Student: The target is the HPr-like protein Crh from Oscillospiraceae.

Target sequence: MIRVKITDRNGLHARPAGLVTSIAQAYPGEVFLEKGHERCNAKNIFAVMALEAEYGDFVNVIACGKNSEKIEKEIEKAIQGFDEASSGERSF

Starting nanobody sequence: QVQLQESGGGLVQAGGSLRLSCVASGRLSSSNLMVWFRQAPGKERKFVAAILGGTTVYAESVKGRFTISRDNAKNTVHLQMNSLKPEDTAVYYCHSFNFVTLPEYWGKGTQVTVSS

Folding the sequences together gives this model.
């Protein structure tokens, strides 16, 4: 389990929610997102969006099974909008 | 290549209704998640409603008052807004995400103002 801050100003909706769901659906084990007392199946994009996780909120990412820490980290990157090209400057 | 254009915003008294439309310039498929967001002055953009296939989801603050619908033949998504309140005042944005091909698109927004 890892705790992730939502850094996307549009919250955990649309593109980040879709990327999270795609990663979760490819993982054989269960994957959950949790905000406060609400938990959802991360394999269901509607459930992810219904969580209403917004900019500045924290969510817990919970993967169950082999390589859970790796999948939790991949989901963190999707939530925070990081990609392989984001390490540089705006001049790209 | 998809461009989104919102329309239907305006000024309305509390308790009134508006219907927003979002027309896409390219073909939307059943894999396109269509989303309405809104942004009130000085606040972050907030989720309102989404539709994928025939399934819909709503923010708690609009459940029972707003209805999202999709007309694939006209390449259009609608947001029917009933029982409007002053707190619904915002710029409303149409958004599309295709989670098979991964591109996303945003409209320019349409202003909705609800007077008390």
């Amino acid at each position: 389990m890892i705790r992730v801050k939502i850094t996307d100003r549009n919250g955990l909706h649309a593109r980040p929610a879709g990327l999270v769901t795609s990663i979760a659906q490819a993982y054989p084990g269960e994957v959950f997102l949790e905000k406060g007392h609400e938990r959802c199946n991360a394999k269901n994009i509607f459930a992810v969006m219904a969580l209403e996780a917004e900019y500045g909120d924290f969510v817990n990412v919970i993967a169950c099974g082999k390589n859970s820490e790796k999948i939790e980290k991949e989901i963190e990157k999707a939530i925070q909008g990081f990609d392989e090209a984001s390490s540089g400057e705006r001049s790209f | 290549q998809v461009q989104l254009q919102e329309s239907g915003g305006g000024l309305v008294q509390a308790g009134g209704s508006l219907r927003l439309s979002c027309v896409a310039s390219g073909r939307l498929s059943s894999s396109n998640l269509m989303v309405w967001f809104r942004q009130a002055p000085g606040k972050e953009r907030k989720f309102v409603a989404a539709i994928l296939g025939g399934t819909t989801v709503y923010a708690e603050s609009v459940k029972g008052r707003f209805t999202i619908s999709r007309d694939n033949a006209k390449n259009t998504v609608h947001l029917q807004m009933n029982s409007l309140k002053p707190e619904d005042t915002a710029v409303y944005y149409c958004h599309s995400f295709n989670f098979v091909t991964l591109p996303e698109y945003w409209g320019k927004g349409t202003q909705v103002t609800v007077s008390s």

Tutor: Every structure here is computed, and every verdict on binding is a prediction drawn from the modeled interface rather than a measurement.

Student: Numbering sequentially along each chain, the first design has phenylalanine in place of Val57, in the binder's CDR2. How does it fare?

Tutor: Predicted affinity decreases sharply. Val57 rests against the target's Phe46 and Ala50, whereas the variant cannot be placed reliably on the target. Both side chains are hydrophobic, so the likely problem is a ring too large for the space. The template, meaning the best design so far, remains the starting nanobody.

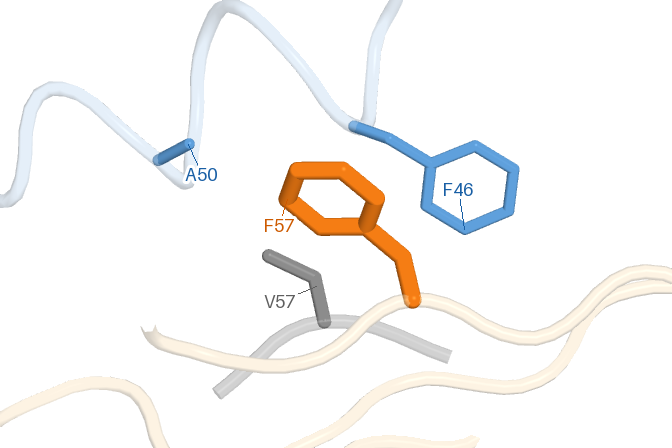
Phenylalanine in place of binder Val57 near target Phe46 and Ala50, with the old side chain gray, the new one orange and target residues blue. The close-ups each come from a single predicted structure, whose polar contacts are dashed; only those that persist from model to model count as bonds in the text.

Student: What about methionine in place of Val35 in CDR1, together with threonine in place of Phe99 in CDR3?

Tutor: The pair is predicted to impair binding and is not kept. Val35 touches the target's Met49, and Phe99 only grazes its Ser22. Methionine may crowd the interface, but with two substitutions and no trustworthy model of the new complex, neither can be singled out.

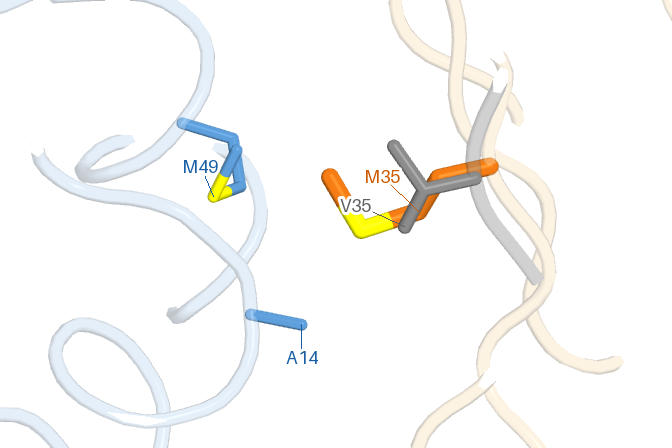
Methionine in place of binder Val35, beside target Ala14 and Met49.

Student: And isoleucine in place of Glu104, in CDR3?

Tutor: That is expected to reduce affinity greatly. Glu104 lies against the target's Arg15 and forms a salt bridge with it. The variant has no dependable pose, but isoleucine cannot complement a positive charge, which plausibly accounts for the loss. Glutamate stays.

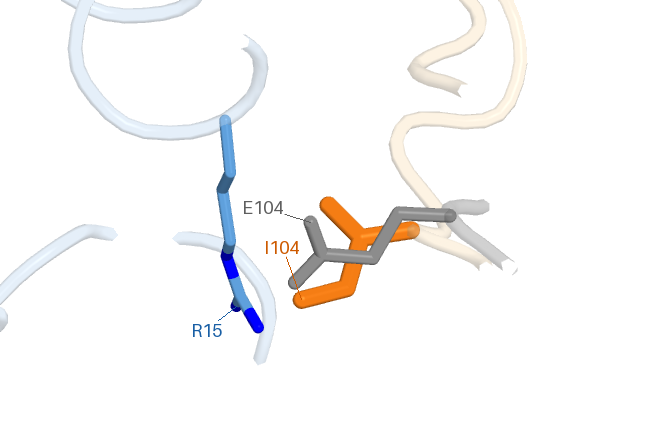
Isoleucine in place of binder Glu104, beside target Arg15.

Student: What does glycine in place of Thr55 do in CDR2?

Tutor: It outperforms the template in silico. Threonine presses against the target's Phe46, while glycine hardly reaches it, so the contacts alone do not explain the gain. Glycine allows backbone shapes that other residues resist, and it may let the loop settle more comfortably. This design becomes the template.

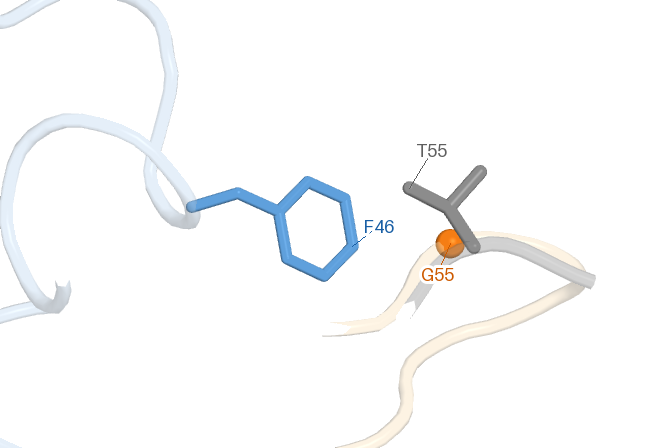
Glycine in place of binder Thr55, beside target Phe46.

Student: Suppose CDR3 takes arginine in place of Leu102 and leucine in place of Pro103.

Tutor: Predicted affinity increases greatly, and both substitutions join Gly55 in the template. Leu102 only brushes the target's Arg15 in the preceding template; Arg102 makes a backbone hydrogen bond to it and also leans on the target's Leu19. Neither proline nor leucine at 103 has a lasting contact. Elsewhere, the binder's framework Arg45 now meets the target's Asn10.

Arginine's long hydrocarbon stem can suit a leucine neighbor, and removing proline may free the backbone to move into position. Because the substitutions arrive together, the credit belongs to the pair.

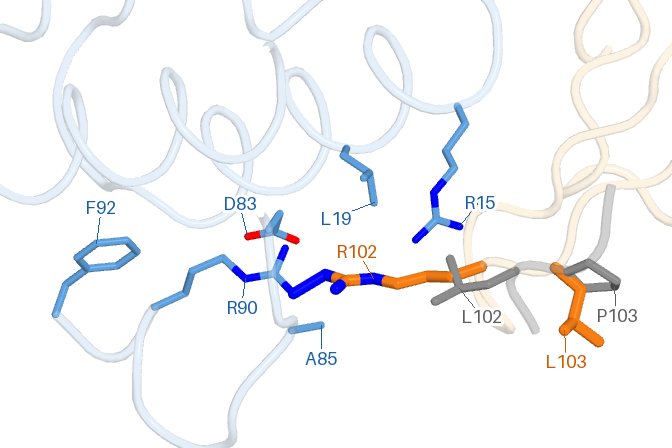
Arginine and leucine in place of binder Leu102 and Pro103, with target residues including Arg15 and Leu19.

Student: How does asparagine in place of Leu33, in CDR1, compare?

Tutor: It underperforms in silico by a wide margin, so leucine is retained. Leu33 sits against a nonpolar patch formed by the target's Ala14, Ile45 and Met49. No convincing arrangement emerges for the variant. Asparagine's amide would probably give up water there without finding good hydrogen-bond partners in return.

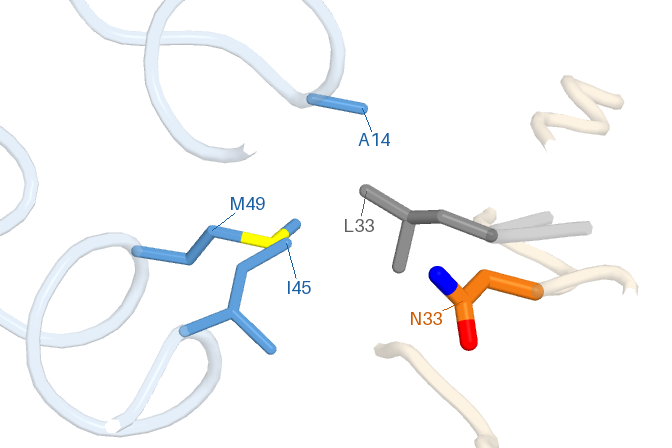
Asparagine in place of binder Leu33, near target Ala14, Ile45 and Met49.

Student: What happens with glutamine in place of Leu52, in CDR2?

Tutor: Predicted affinity decreases, and the template keeps leucine. Both residues contact the target's Phe46, so the difference presumably lies in the quality of that contact. Leucine's branched hydrocarbon seems a better partner for this ring than a flexible chain with a polar tip.

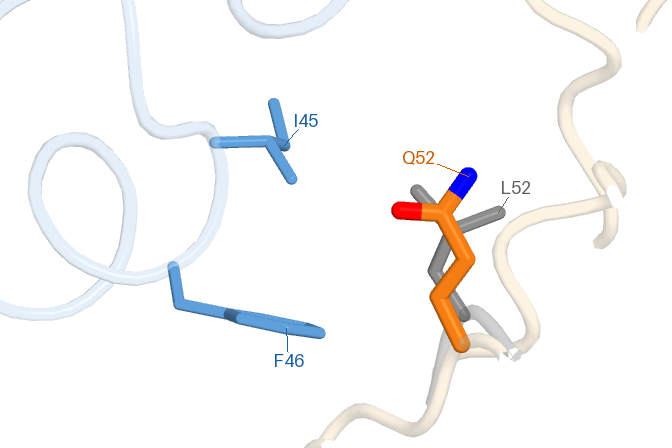
Glutamine in place of binder Leu52, near target Ile45 and Phe46.

Student: In the same loop, what about phenylalanine in place of Thr56?

Tutor: Predicted affinity is essentially unchanged. Threonine only skims the target's Phe46, and phenylalanine does no more. Having two aromatic rings near each other does not ensure that they pack together. The substitution is not carried forward.

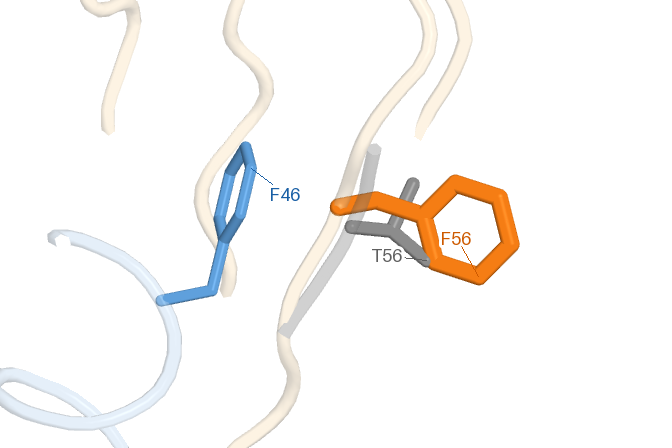
Phenylalanine in place of binder Thr56, near target Phe46.

Student: Back in CDR1, how does aspartate in place of Leu33 do?

Tutor: It is predicted to impair binding severely and is set aside. Leucine covers the target's Ala14, Ile45 and Met49, while the variant's placement is too uncertain to assign contacts. Burying a charge against such residues is generally costly. Taken with the asparagine result, this suggests that position 33 needs hydrophobic character, since roughly matching leucine's size is not enough.

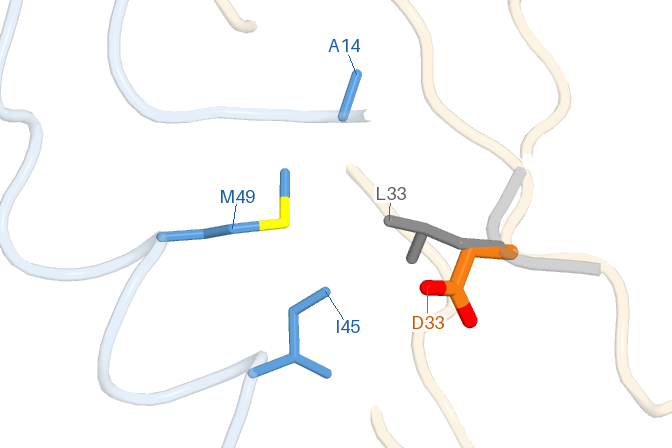
Aspartate in place of binder Leu33, with the variant laid onto the template's pose near target Ala14, Ile45 and Met49.

Student: What if threonine in place of Leu52 is combined with leucine in place of Phe99?

Tutor: The design performs about like the template in silico, and the template stands. Thr52 preserves the contact with the target's Phe46. Phe99 in the current template rests on the target's Gly18 and Ile45, which Leu99 scarcely reaches, and the binder's His95 loses its contact with the target's Ala14. An even result could mean two neutral substitutions or two that cancel.

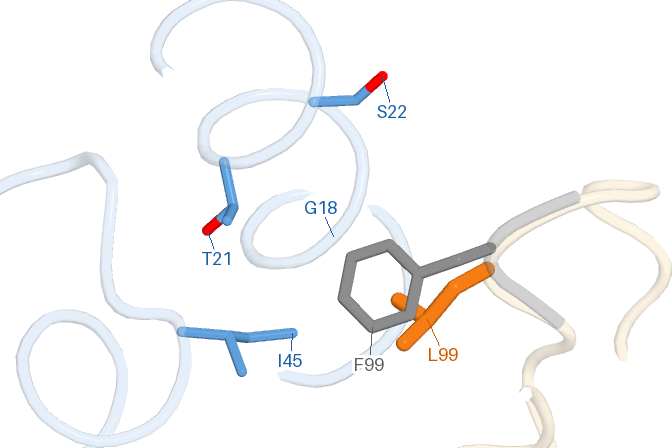
Leucine in place of binder Phe99, near target Gly18, Thr21, Ser22 and Ile45.

Student: And leucine in place of Phe99 on its own?

Tutor: That is expected to enhance affinity, so Leu99 enters the template. It keeps the contact with the target's Gly18 but gives up Ile45. The binder's Arg45, His95 and Phe97 also lose contacts with the target's Asn10, Ala14 and Gly18, respectively. These losses do not explain the gain, though a smaller side chain may fit more easily against the helix. The comparison does suggest that Thr52 offsets leucine's benefit in the paired design.

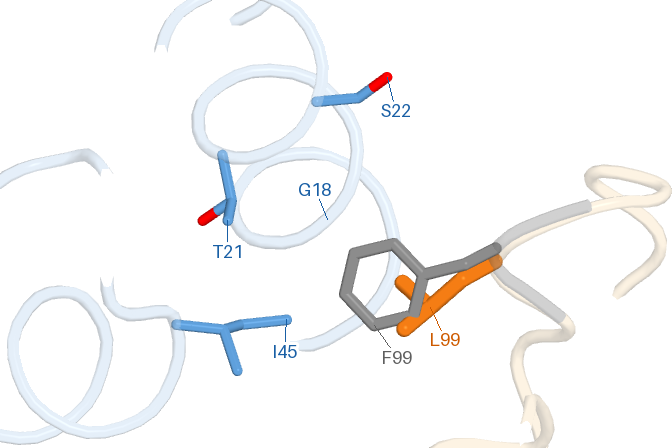
Leucine in place of binder Phe99, with target Gly18, Thr21, Ser22 and Ile45.

Student: What comes of aspartate in place of Glu104?

Tutor: Predicted affinity holds about steady, and Glu104 remains. In this template glutamate lies against the target's Arg15 without a salt bridge, while the shorter aspartate forms one. Given the earlier isoleucine result, an acidic group near Arg15 seems to matter more than the exact form of the contact.

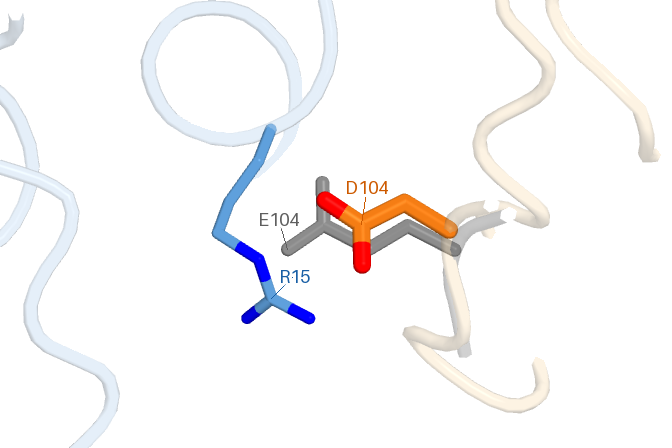
Aspartate in place of binder Glu104, beside target Arg15.

Student: Staying in CDR3, what about leucine in place of Phe97?

Tutor: This design underperforms in silico and is dropped. Leucine still touches the target's Ala14 and Arg15, as phenylalanine does, but the binder's Leu33 no longer meets Ala14. The broad ring may both cover this spot better and support the packing of its neighbors.

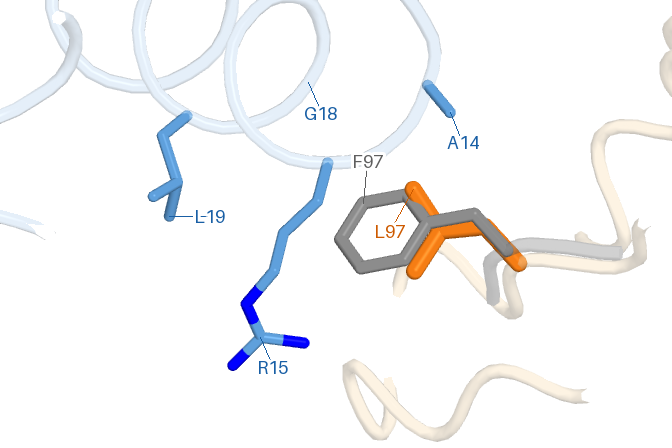
Leucine in place of binder Phe97, near target Ala14, Arg15, Gly18 and Leu19.

Student: And tyrosine in place of Phe97?

Tutor: Little change in affinity is expected. Tyrosine maintains the contacts with the target's Ala14 and Arg15, consistent with a six-membered aromatic ring suiting the site. The backbone hydrogen bond from the binder's Arg102 to Arg15 disappears without an evident net cost. The template keeps phenylalanine.

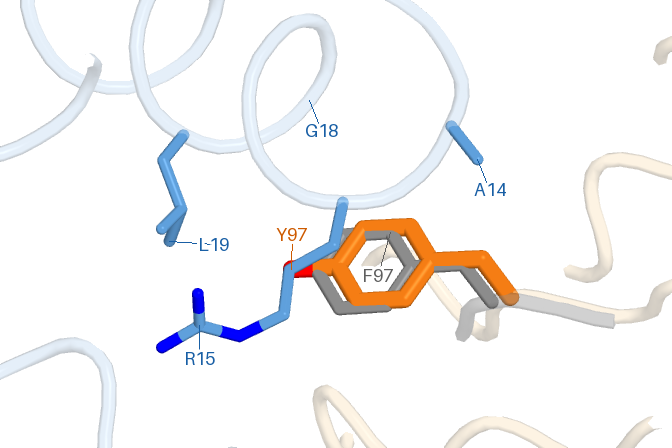
Tyrosine in place of binder Phe97, near target Ala14, Arg15, Gly18 and Leu19.

Student: Another design has aspartate in place of Ala50, in CDR2, and aspartate in place of Phe97. What is the prediction?

Tutor: Predicted affinity decreases steeply, so neither is adopted. Ala50 touches the target's Met49, but the binder shifts and Asp50 instead lies against the target's Arg15, forming a salt bridge. Asp97 still touches the target's Ala14 and hydrogen-bonds to its backbone, but lacks phenylalanine's contact with Arg15.

Meanwhile, the binder's Val35 and Phe47 come away from Met49, and its Val57 leaves the target's Phe46. The new polar interactions apparently cannot repay the lost hydrophobic packing, although each substitution's share is unknown.

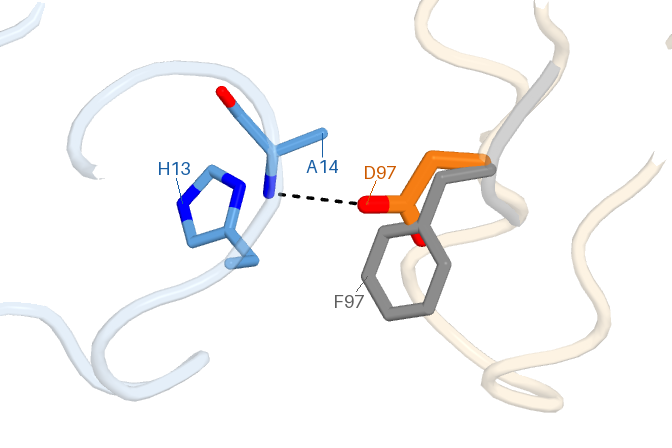
Aspartate in place of binder Phe97, with the old binder laid onto the new pose near target His13 and Ala14.

Student: How does lysine in place of Arg102 fare?

Tutor: It roughly matches the template in silico, and arginine stays. Lysine reproduces both the backbone hydrogen bond to the target's Arg15 and the contact with its Leu19. Arginine's particular head group therefore looks dispensable, at least when another long, positively charged side chain replaces it.

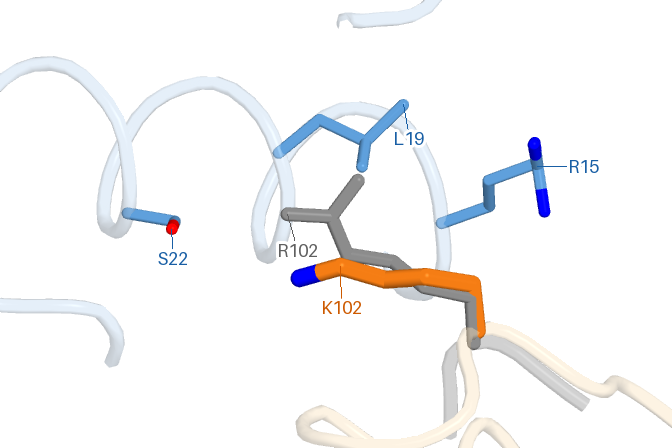
Lysine in place of binder Arg102, near target Arg15, Leu19 and Ser22.

Student: What about tryptophan in place of Phe97 along with tyrosine in place of Glu104?

Tutor: Together they are expected to reduce affinity, and the template is unchanged. Trp97 keeps the target's Ala14 and Arg15 and extends to its Gly18 and Leu19. Tyr104 leaves Arg15 for Ser87, Gly88 and Arg90 near the end of the target chain, and the binder's Arg102 loses its backbone hydrogen bond. Removing the acidic partner of Arg15 could be responsible, as could tryptophan's bulk; this design cannot separate them.

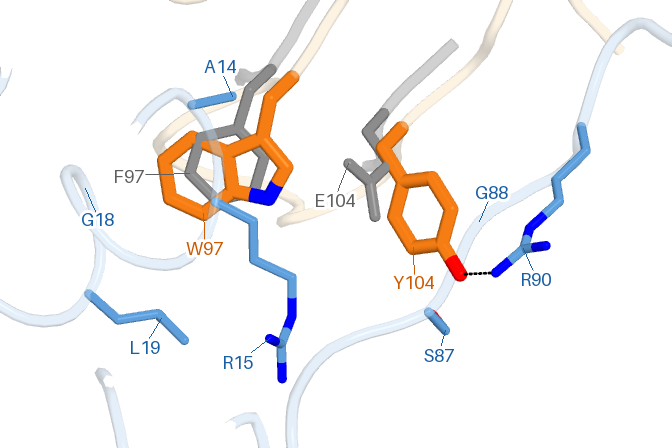
Tryptophan and tyrosine in place of binder Phe97 and Glu104, with target Ala14, Arg15, Gly18, Leu19, Ser87, Gly88 and Arg90.

Student: In CDR1, what does isoleucine in place of Val35 do?

Tutor: It is predicted to leave binding much as it is. Val35 now touches both Ala14 and Met49 on the target, while isoleucine retains only Ala14. The position seems to tolerate a slightly larger branched side chain without profiting from it, and valine is kept.

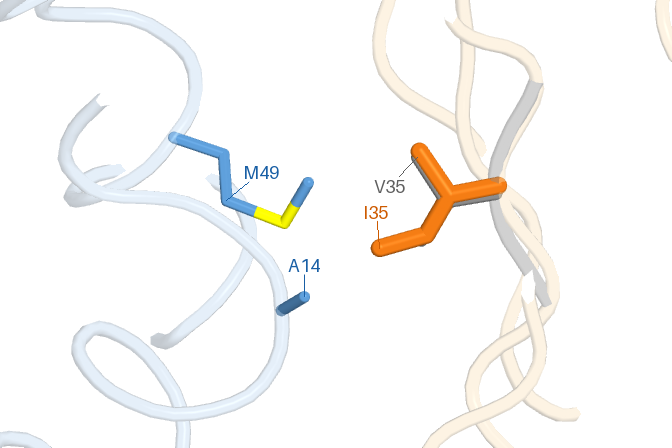
Isoleucine in place of binder Val35, beside target Ala14 and Met49.

Student: And aspartate in place of Thr56, in CDR2?

Tutor: Predicted affinity hardly moves, so threonine remains. Either residue makes only glancing contact with the target's Phe46. Since both an aromatic ring and a negative charge make little difference, position 56 probably lies at the margin of the interface.

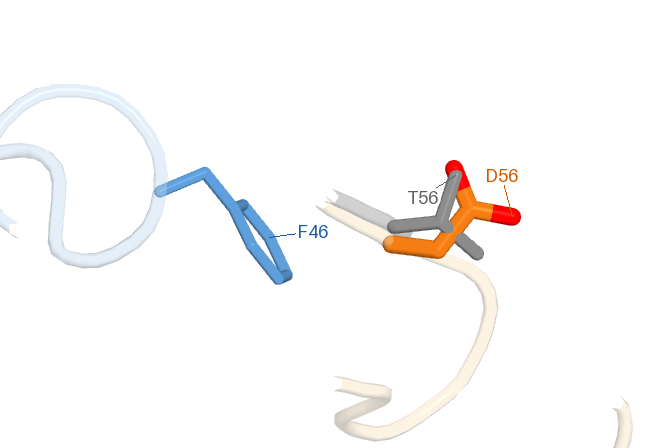
Aspartate in place of binder Thr56, near target Phe46.

Student: Which design comes out best overall?

Tutor: The one with glycine in place of Thr55, leucine in place of Phe99, arginine in place of Leu102 and leucine in place of Pro103. It far outperforms the starting nanobody in silico, and its interface is modeled with confidence.

Final sequence: QVQLQESGGGLVQAGGSLRLSCVASGRLSSSNLMVWFRQAPGKERKFVAAILGGGTVYAESVKGRFTISRDNAKNTVHLQMNSLKPEDTAVYYCHSFNLVTRLEYWGKGTQVTVSS

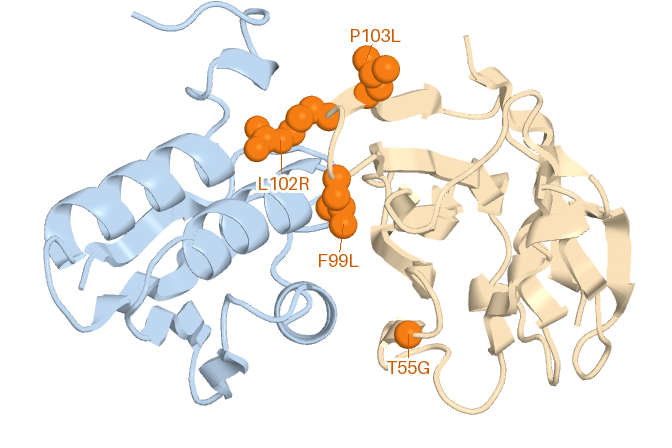
The whole final complex, with the target pale blue, the binder pale orange and side chains that differ from the start as orange spheres.

Student: So what does this target want from a binder?

Tutor: The predictions favor a closely fitted hydrophobic surface over the target's Ala14, Phe46, Met49 and Ala50. The binder supplies it through Leu33, Val35, Ala50, Leu52 and Val57, supported by framework Phe37 and Phe47, with glycine preferred to threonine at 55. The binder's Glu44, Glu60 and Trp106 also engage the target's Arg9, Glu52 and Asn10, respectively, though no substitution tests these framework positions.

Along the target helix bearing Arg15, Gly18 and Leu19, they favor a CDR3 with phenylalanine or tyrosine at 97, leucine at 99, arginine or lysine at 102 alongside Leu103, and glutamate or aspartate at 104.

They argue against polar or charged residues at binder position 33, polar replacements at 52, a bulky ring at 57 and removal of the acid at 104. They also discourage gaining polar contacts at the price of the packing on the target's Phe46 and Met49.